The surface that the binder covers is mostly helical, with a loop at its edge and the chain's end beside it. It is a mixed patch: lysines and acidic residues sit among leucine, cysteine, valine and tyrosine side chains, so charged, polar and greasy contacts are all possible within a small area. It belongs to the target, a DNA primase/nucleoside triphosphatase C-terminal domain-containing protein from Bacillales; the sequence shown may be only one domain of it. The binder is a nanobody, a single antibody domain that reaches its target mainly through three loops, CDR1, CDR2 and CDR3. All structures and binding outcomes described here were computed by a model, and none was measured in a laboratory.

Target sequence: MIEKFIEENIESDVKSFETIDDLYKRYLCFCEVNGLEALTKRMLNNRLSKLNVGVRHKRMRNYSLEYDRQGVKLLPCKY

Starting nanobody sequence: QVQLQESGGGLVQPGGSLRLSCAASGTIDGLEIAGWYRQAPGKERELVASILSPDYLLYAESVEGRFTISRDNVKNTLYLQMNSLKPEDTAMYYCRDLESQSWGQGTQVTVSS

The two are predicted to dock like this:
Amino acid sequence: MIEKFIEENIESDVKSFETIDDLYKRYLCFCEVNGLEALTKRMLNNRLSKLNVGVRHKRMRNYSLEYDRQGVKLLPCKY
Amino acid sequence: QVQLQESGGGLVQPGGSLRLSCAASGTIDGLEIAGWYRQAPGKERELVASILSPDYLLYAESVEGRFTISRDNVKNTLYLQMNSLKPEDTAMYYCRDLESQSWGQGTQVTVSS
């Protein structure tokens, strides 16, 4: 089911990135619509790494670290 | 830490109405993606209704047309308006904040003739 989430919601785009928070929000909606028990944010991020969906990245923003995945773009939200 | 408190359950006759409330504390932005679930004795917990966005509401087939989920952004409170209640709606009703995966303690709804 993680593969279906990726196929329906994520495209490769070398110039783009998405925060893990935004990816997880979309993932929670996908799980609810499909009647699935959601993984944790950490587990989702680990699964995306194992499937080579973008590359983990962290950046300093507003004096705190933000975590994202480089090389991916969320498709338009249908929720 | 998000903490959720349900209220509004009770005993009601068939055809009656109840309004459940779920208040979130411990965060200022809880219940953005949230839902109501229920569990009857001897059964598994099941989805009743969810808000995925202001424009995307999801209902179980068994309650569609009778129940309405809503959220008050100012009070950070999730509601479930339950109309045309049936005995099969009898269950413990739970609020859930999906982002934190937090559950409330539940409020009992009993519909009896």
């Amino acid at each position: 089911m993680i593969e279906k989430f990726i196929e329906e919601n994520i495209e490769s785009d070398v110039k783009s990135f998405e925060t893990i928070d935004d990816l997880y929000k979309r993932y929670l909606c996908f799980c609810e619509v499909n009647g699935l028990e959601a993984l944790t944010k950490r587990m989702l991020n680990n699964r995306l790494s194992k499937l080579n969906v973008g590359v983990r990245h962290k950046r300093m923003r507003n004096y705190s670290l933000e975590y994202d995945r480089q090389g991916v773009k969320l498709l338009p939200c249908k929720y | 830490q998000v903490q959720l408190q349900e209220s509004g359950g009770g005993l009601v006759q068939p055809g009656g109405s109840l309004r459940l409330s779920c208040a979130a504390s411990g965060t200022i932005d809880g219940l953005e993606i949230a839902g109501w679930y229920r569990q009857a004795p001897g059964k598994e917990r099941e989805l009743v209704a969810s808000i995925l966005s202001p424009d995307y509401l999801l209902y179980a087939e068994s309650v569609e047309g009778r129940f309405t989920i809503s959220r008050d952004n100012v009070k950070n409170t999730l509601y479930l308006q339950m109309n045309s209640l049936k005995p099969e709606d009898t269950a413990m009703y739970y609020c859930r904040d999906l982002e934190s995966q937090s559950w409330g303690q539940g409020t009992q709804v009993t519909v009896s003739s």

Residues are numbered sequentially along each chain, not by an antibody numbering scheme. In the starting model, CDR1 supplied E32, which formed a salt bridge with the target's K25, and I33, which packed against the target's K25 and C29. From CDR2, S50 hydrogen-bonded to the target's E32, L52 packed against C29, E32 and Y79, and S53 hydrogen-bonded to the backbone of Y79. Y56 and L58, also in CDR2, both lay against the target's V33, with Y56 also touching Y79 and L58 touching E32. In CDR3, L98 packed on the target's E32, E99 on K25, and Q101 hydrogen-bonded to Y24. The framework residue Y37 added a hydrogen bond to the target's E32. Each step below was compared with the parent, the best design up to that point.

The first step combined four changes, E32R/I33L/Y56L/L58G, in CDR1 and CDR2. The variant was predicted to bind much more weakly, and the starting design remained the parent. In the parent, the binder's E32 paired with the target's K25, I33 packed beside it, and Y56 and L58 covered V33. The model could not place the variant reliably, so its new contacts are unknown. One likely contributor is R32, which would bring a positive charge towards the positive K25, but the four changes were not separated.

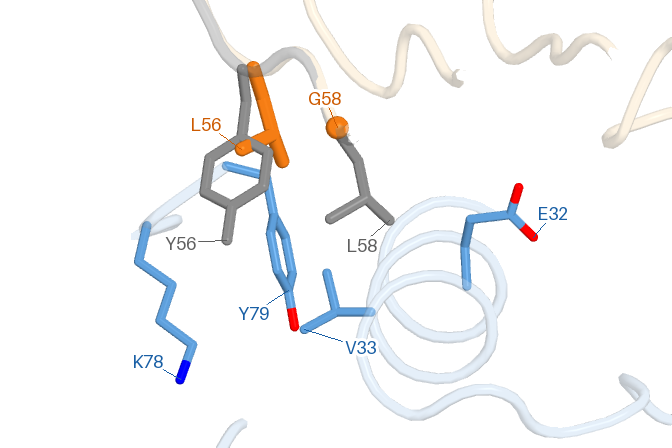
Y56L and L58G laid onto the earlier design's pose near the target's E32, V33, K78 and Y79, with old side chains in gray, new ones in orange and target residues in blue. In every panel, a dashed line is a polar contact in that particular model; only those that persist from model to model count as bonds in the text.

The second step made a single CDR1 change, A34V. Predicted binding was improved, and A34V was carried forward into a new parent. Neither A34 nor V34 made a steady contact with the target. The visible difference was next door, where I33 kept its packing on the target's K25 but exchanged C29 for L28. The larger valine may have acted indirectly through its neighbor, though the contacts alone do not settle the matter.

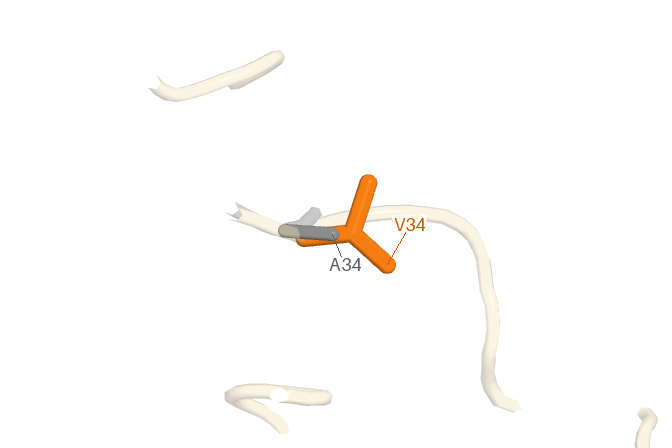
A34V in close-up, with no target residue near enough to be drawn.

Step three joined I33F/Y56R/L58G/L98W, spanning all three loops. A large predicted loss followed, and the parent was kept. Before the changes, I33 packed on the target's K25 and L28, Y56 on V33, K78 and Y79, L58 on E32 and V33, and L98 on E32. No trustworthy placement was obtained for the new side chains. R56 would put a positive charge where Y56 had touched the lysine K78, which may have hurt, but any of the other three changes could also have contributed.

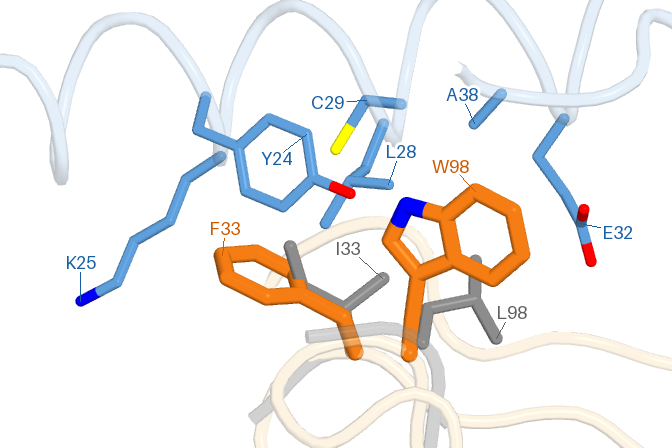
I33F and L98W laid onto the earlier design's pose, with the target's Y24, K25, L28, C29, E32 and A38 drawn.

The fourth step tested one CDR3 change, L98E. By the model, the variant was far less likely to bind, so L98 stayed in the parent. L98 had packed its greasy side chain against the target's E32. Glutamate at this position would set one negative charge near another, a plausible reason for the loss. The model gave no dependable pose to show where E98 would go instead.

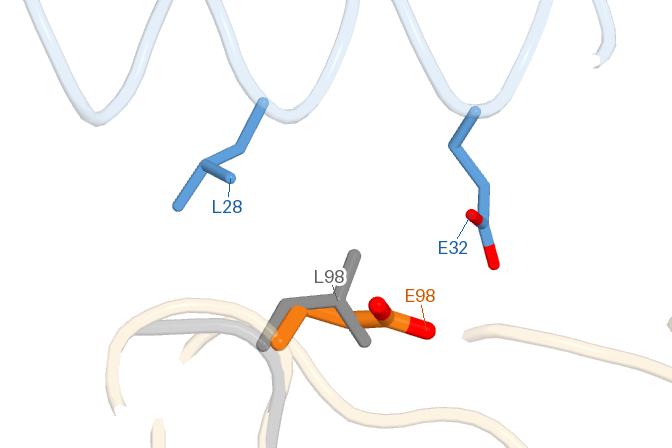
L98E laid onto the earlier design's pose beside the target's L28 and E32.

In step five the only change was L52T, in CDR2. This was predicted to impair binding severely, and the parent was unchanged. L52 had been a central packing residue, resting on the target's C29, E32 and Y79. Threonine is smaller and more polar, so it probably filled that space less well. The variant's own contacts could not be modelled with confidence.

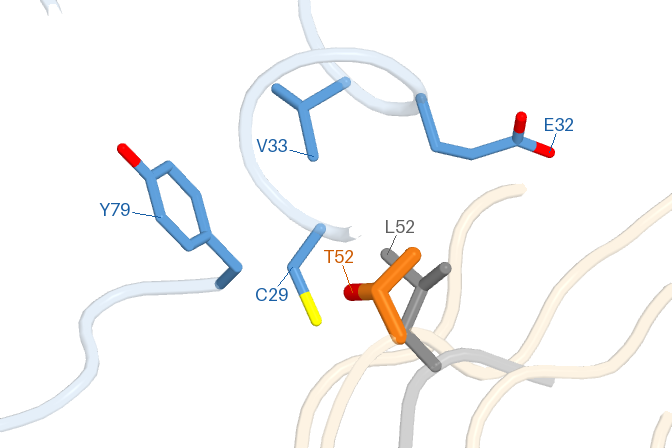
L52T near the target's C29, E32, V33 and Y79.

Step six replaced a charged CDR3 residue with a greasy one, E99I. The result was a predicted gain, and the new parent carried A34V and E99I. Residue 99 packed on the target's K25 and L28 both before and after the change. Isoleucine is probably the better partner for the hydrophobic L28, and giving up a negative charge near K25 did no net harm in the model. Elsewhere, the binder's E32 added packing on K25 to its salt bridge, and Q101 gained a hydrogen bond to the backbone of the target's L39.

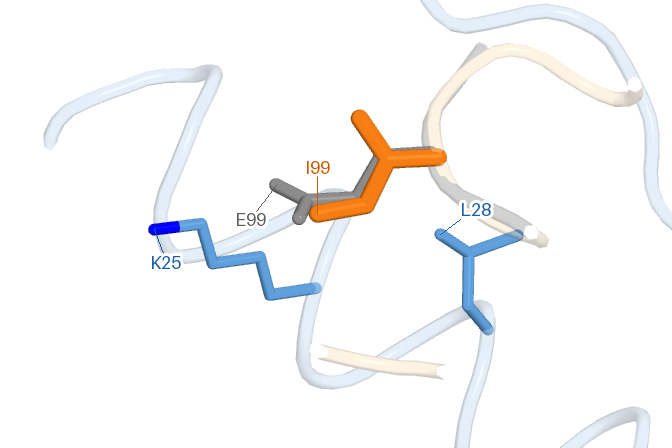
E99I beside the target's K25 and L28.

The seventh step returned to CDR1 with E32Y alone. Predicted binding was greatly reduced, and E32 was retained. In the parent, E32 both packed on the target's K25 and formed a salt bridge with it. Y32 made no steady contact with the target at all. Tyrosine carries no negative charge to pair with the lysine, which probably explains at least part of the loss.

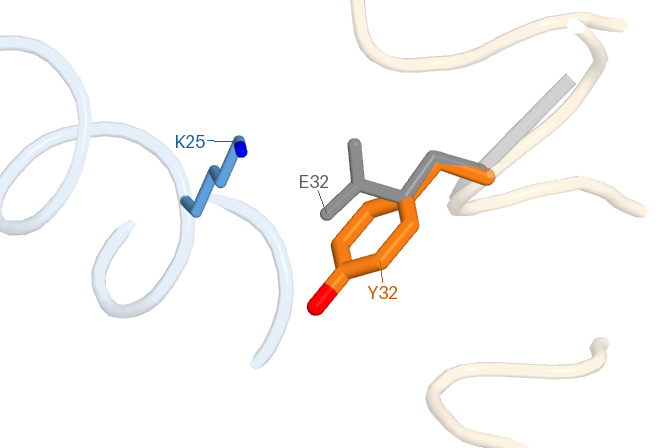
E32Y near the target's K25.

Step eight brought together E32D/I33L/P54G/I99L. The variant was predicted to bind more weakly, and the parent stood. The direct replacements looked well tolerated: D32 kept the salt bridge with the target's K25, L33 still packed on K25 and L28 and added C29, and L99 held the same two contacts as I99. Residue 54 touched nothing steadily before or after. The losses lay elsewhere, as S53 lost its hydrogen bond to the backbone of Y79, Q101 lost the one to the backbone of L39, and Y37 no longer packed on the target's E32. Fewer polar contacts may account for the result, but which change caused them to go is unclear.

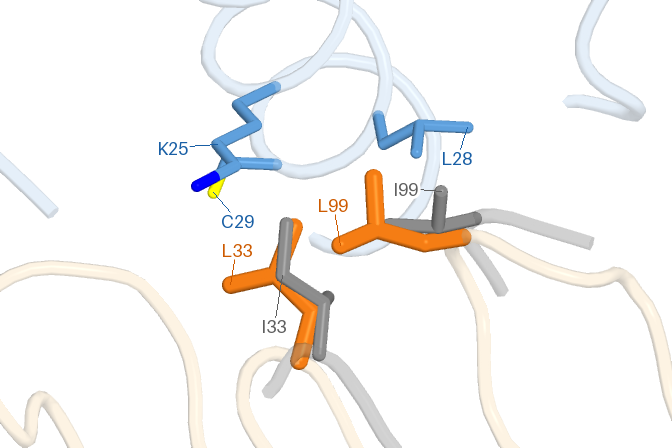
I33L and I99L near the target's K25, L28 and C29.

The ninth step changed four positions in CDR2 and CDR3, L52W/S53M/L58M/L98K. It brought a large predicted loss, and none of the changes was kept. In the parent, L52 packed on the target's C29 and E32, S53 hydrogen-bonded to the backbone of Y79, L58 packed on E32 and V33, and L98 on L28 and E32. The variant had no reliable modelled pose. Methionine lacks the hydroxyl that let S53 make its hydrogen bond, which may have been one cost among several.

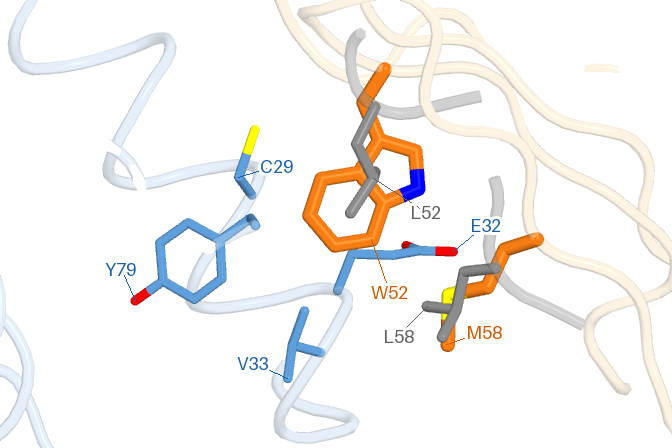
L52W and L58M near the target's C29, E32, V33 and Y79.

Step ten combined E32K/L52R/L98I/Q101M. The model again predicted much weaker binding, and the parent was retained. These positions had supplied the salt bridge to the target's K25, the packing on C29, E32 and L28, and the hydrogen bonds of Q101 to Y24 and to the backbones of A38 and L39. The model found no convincing arrangement for the replacements. K32 would face K25 with a like charge, a probable handicap, although its share of the loss cannot be isolated.

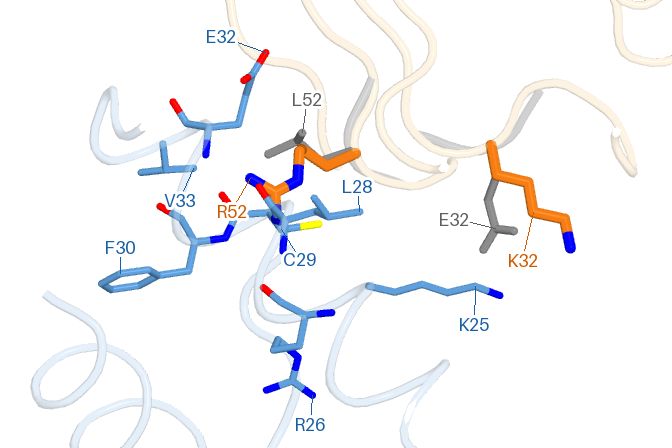
E32K and L52R laid onto the earlier design's pose, with target residues including K25, C29, E32 and V33 drawn.

In step eleven, L58I was the single change. Predicted binding was essentially unchanged, so the parent kept L58. Leucine and isoleucine made the same contacts, packing on the target's E32 and V33. The two side chains are equally greasy and similar in size, which fits the neutral result.

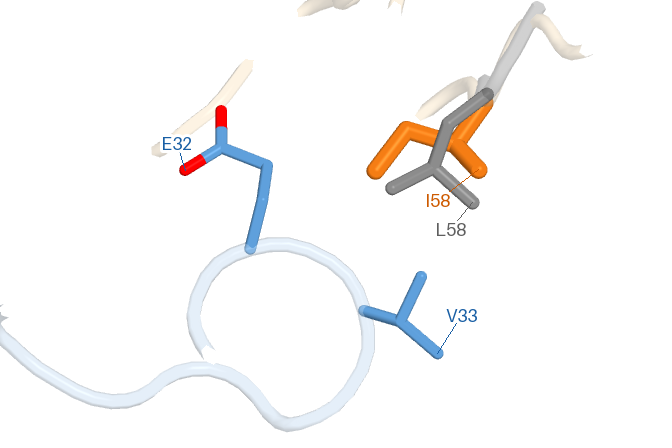
L58I near the target's E32 and V33.

Step twelve examined CDR3 with Q101I. The variant was less likely to bind, by the model, and Q101 was kept. The glutamine side chain had hydrogen-bonded to the target's Y24 and to the backbones of A38 and L39. I101 only grazed Y24. An isoleucine side chain cannot form hydrogen bonds, and that missing ability is the likeliest reason for the loss.

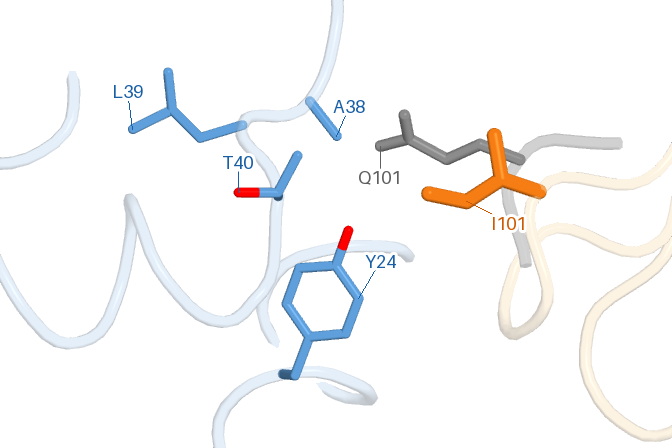
Q101I near the target's Y24, A38, L39 and T40.

The thirteenth step made the CDR2 change Y56V. It was predicted to impair binding, and the parent went forward unaltered. Y56 had lain across the target's V33, K78 and Y79, whereas V56 reached only Y79. Valine is smaller and lacks an aromatic ring, so it probably covered too little of this area.

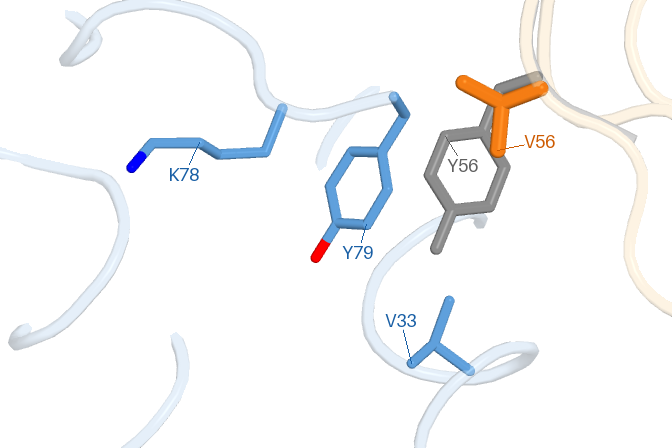
Y56V near the target's V33, K78 and Y79.

Step fourteen tried L52V, a milder substitution at a position already tested with threonine. There was a predicted loss, and L52 remained. The local contacts do not explain it: V52 kept its packing on the target's C29 and E32 and even added V33 and Y79. What disappeared lay elsewhere, namely the packing of the binder's E32 on K25 and of Y37 on the target's E32. The shorter side chain may have let the surrounding contacts loosen, but this is tentative.

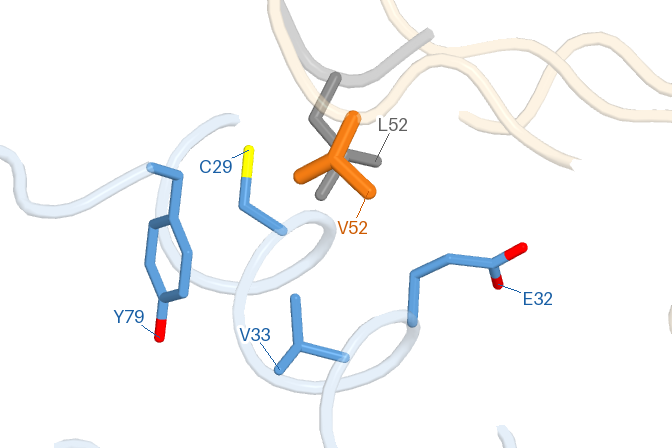
L52V near the target's C29, E32, V33 and Y79.

Step fifteen combined I33V/L52N/Y56W/I99L. Binding was predicted to be far weaker, and the parent survived intact. All four original residues had packed on the target: I33 and I99 on K25 and L28, L52 on C29 and E32, and Y56 on V33, K78 and Y79. The variant could not be placed with confidence. Asparagine is polar and poorly suited to L52's packing role, so it is a reasonable suspect, but the other changes were never tested apart from it.

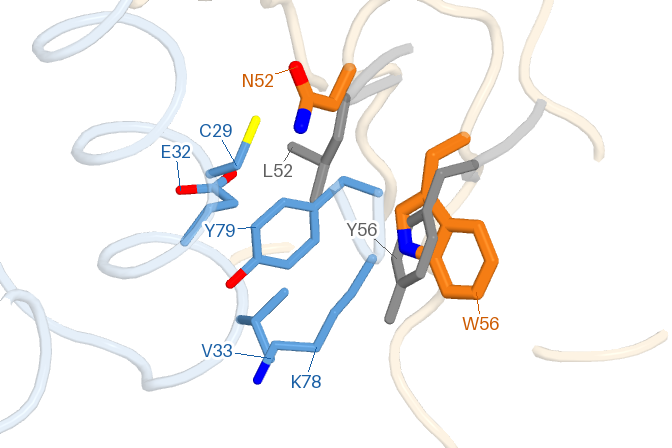
L52N and Y56W laid onto the earlier design's pose near the target's C29, E32, V33, K78 and Y79.

The sixteenth step joined E32D/I33L/P54K/I99F. Predicted binding was improved, and all four changes entered the new parent alongside A34V. L33 packed on the target's K25 and L28 as I33 had, while F99 held those two and added D21 and Y24. D32 made no steady contact, so the earlier salt bridge was gone, and K54 touched nothing steadily, as P54 had before it. The wider reach of the large aromatic F99 is the likeliest source of the gain. Step eight, made from the same parent, shared E32D and I33L but had glycine at 54 and leucine at 99, so the contrast points to positions 54 and 99 without separating them.

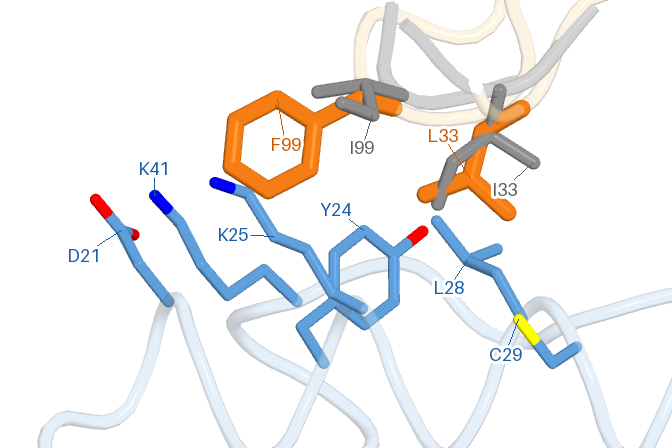
I33L and I99F near the target's D21, Y24, K25, L28, C29 and K41.

Step seventeen made four changes to this new parent, L33F/S50A/L52R/F99Y. The variant was predicted to bind much more weakly, and the parent was left as it was. S50 had hydrogen-bonded to the target's E32 and packed on it, L52 had packed on C29 and E32, and L33 and F99 had covered the K25 and L28 area. No firm pose emerged for the replacements. Alanine has no hydroxyl with which to replace S50's hydrogen bond, one probable cost, but the group was not taken apart.

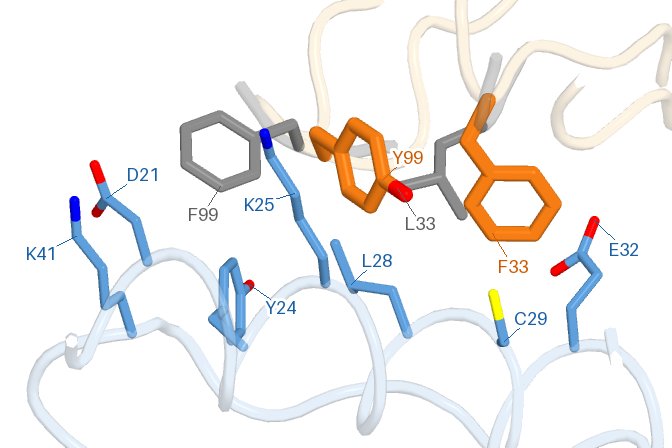
L33F and F99Y laid onto the earlier design's pose, with target residues including D21, Y24, K25 and L28 drawn.

Step eighteen made one CDR2 change, Y56F. Predicted binding was about the same, and the parent kept Y56. Both side chains packed on the target's V33 and Y79. Phenylalanine retains the aromatic ring and lacks only the hydroxyl, which suggests that the ring matters more here than the polar group.

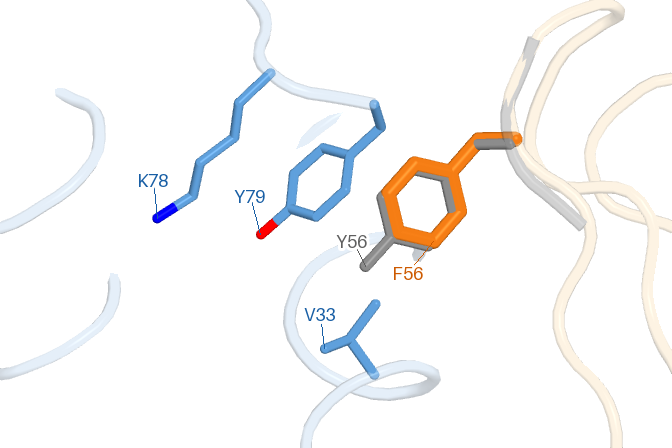
Y56F near the target's V33, K78 and Y79.

The best design overall was therefore the parent from step sixteen, which differs from the start by E32D/I33L/A34V/P54K/E99F. It was predicted to bind far more tightly than the starting design, and the model was confident in its interface.

Final nanobody sequence: QVQLQESGGGLVQPGGSLRLSCAASGTIDGLDLVGWYRQAPGKERELVASILSKDYLLYAESVEGRFTISRDNVKNTLYLQMNSLKPEDTAMYYCRDLFSQSWGQGTQVTVSS

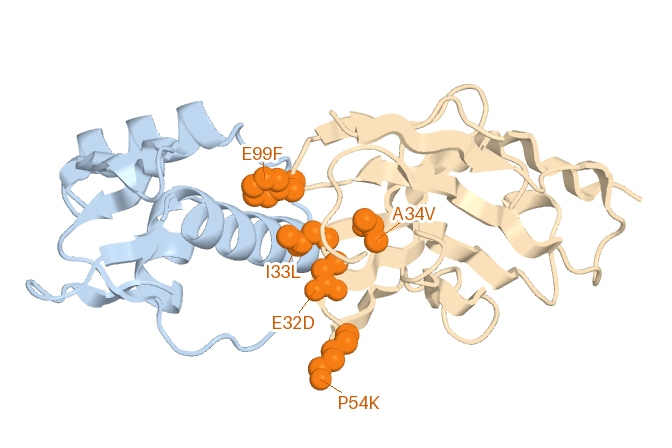
The whole final complex, with the target in pale blue, the binder in pale orange and the side chains that differ from the start as orange spheres.

Taken together, the predictions favor a binder that packs greasy side chains on the target's helical face and secures the edges with a few hydrogen bonds. Around the target's K25 and L28, they favor leucine or isoleucine at 33 and a hydrophobic residue at 99. Isoleucine at 99 improved on glutamate by itself, and phenylalanine appears in the best design, though it arrived with other changes. Position 52 favors leucine, since both threonine and valine alone were predicted to weaken binding. Position 56 favors an aromatic ring, with tyrosine and phenylalanine equivalent, and position 58 accepts leucine or isoleucine.

Among the polar contacts, Q101 is the best supported, because isoleucine there cost predicted binding. S50 and S53 hydrogen-bond to the target's E32 and to the backbone of Y79 in the final model, but they were replaced only within groups, so their individual value is less certain. At 32, an acidic residue is the safer choice: tyrosine alone brought a large predicted loss, and arginine and lysine appeared only in groups that failed in the model. Even so, the best design has D32 without a salt bridge, so that contact does not seem essential.

The predictions advise against a negative charge at 98, near the target's E32, and against small or polar replacements at 52. Positive charge facing K25 or K78 is also suspect, though it was tested only in combination. Finally, V34 is a reminder that a residue without steady target contact can still shift the predicted outcome.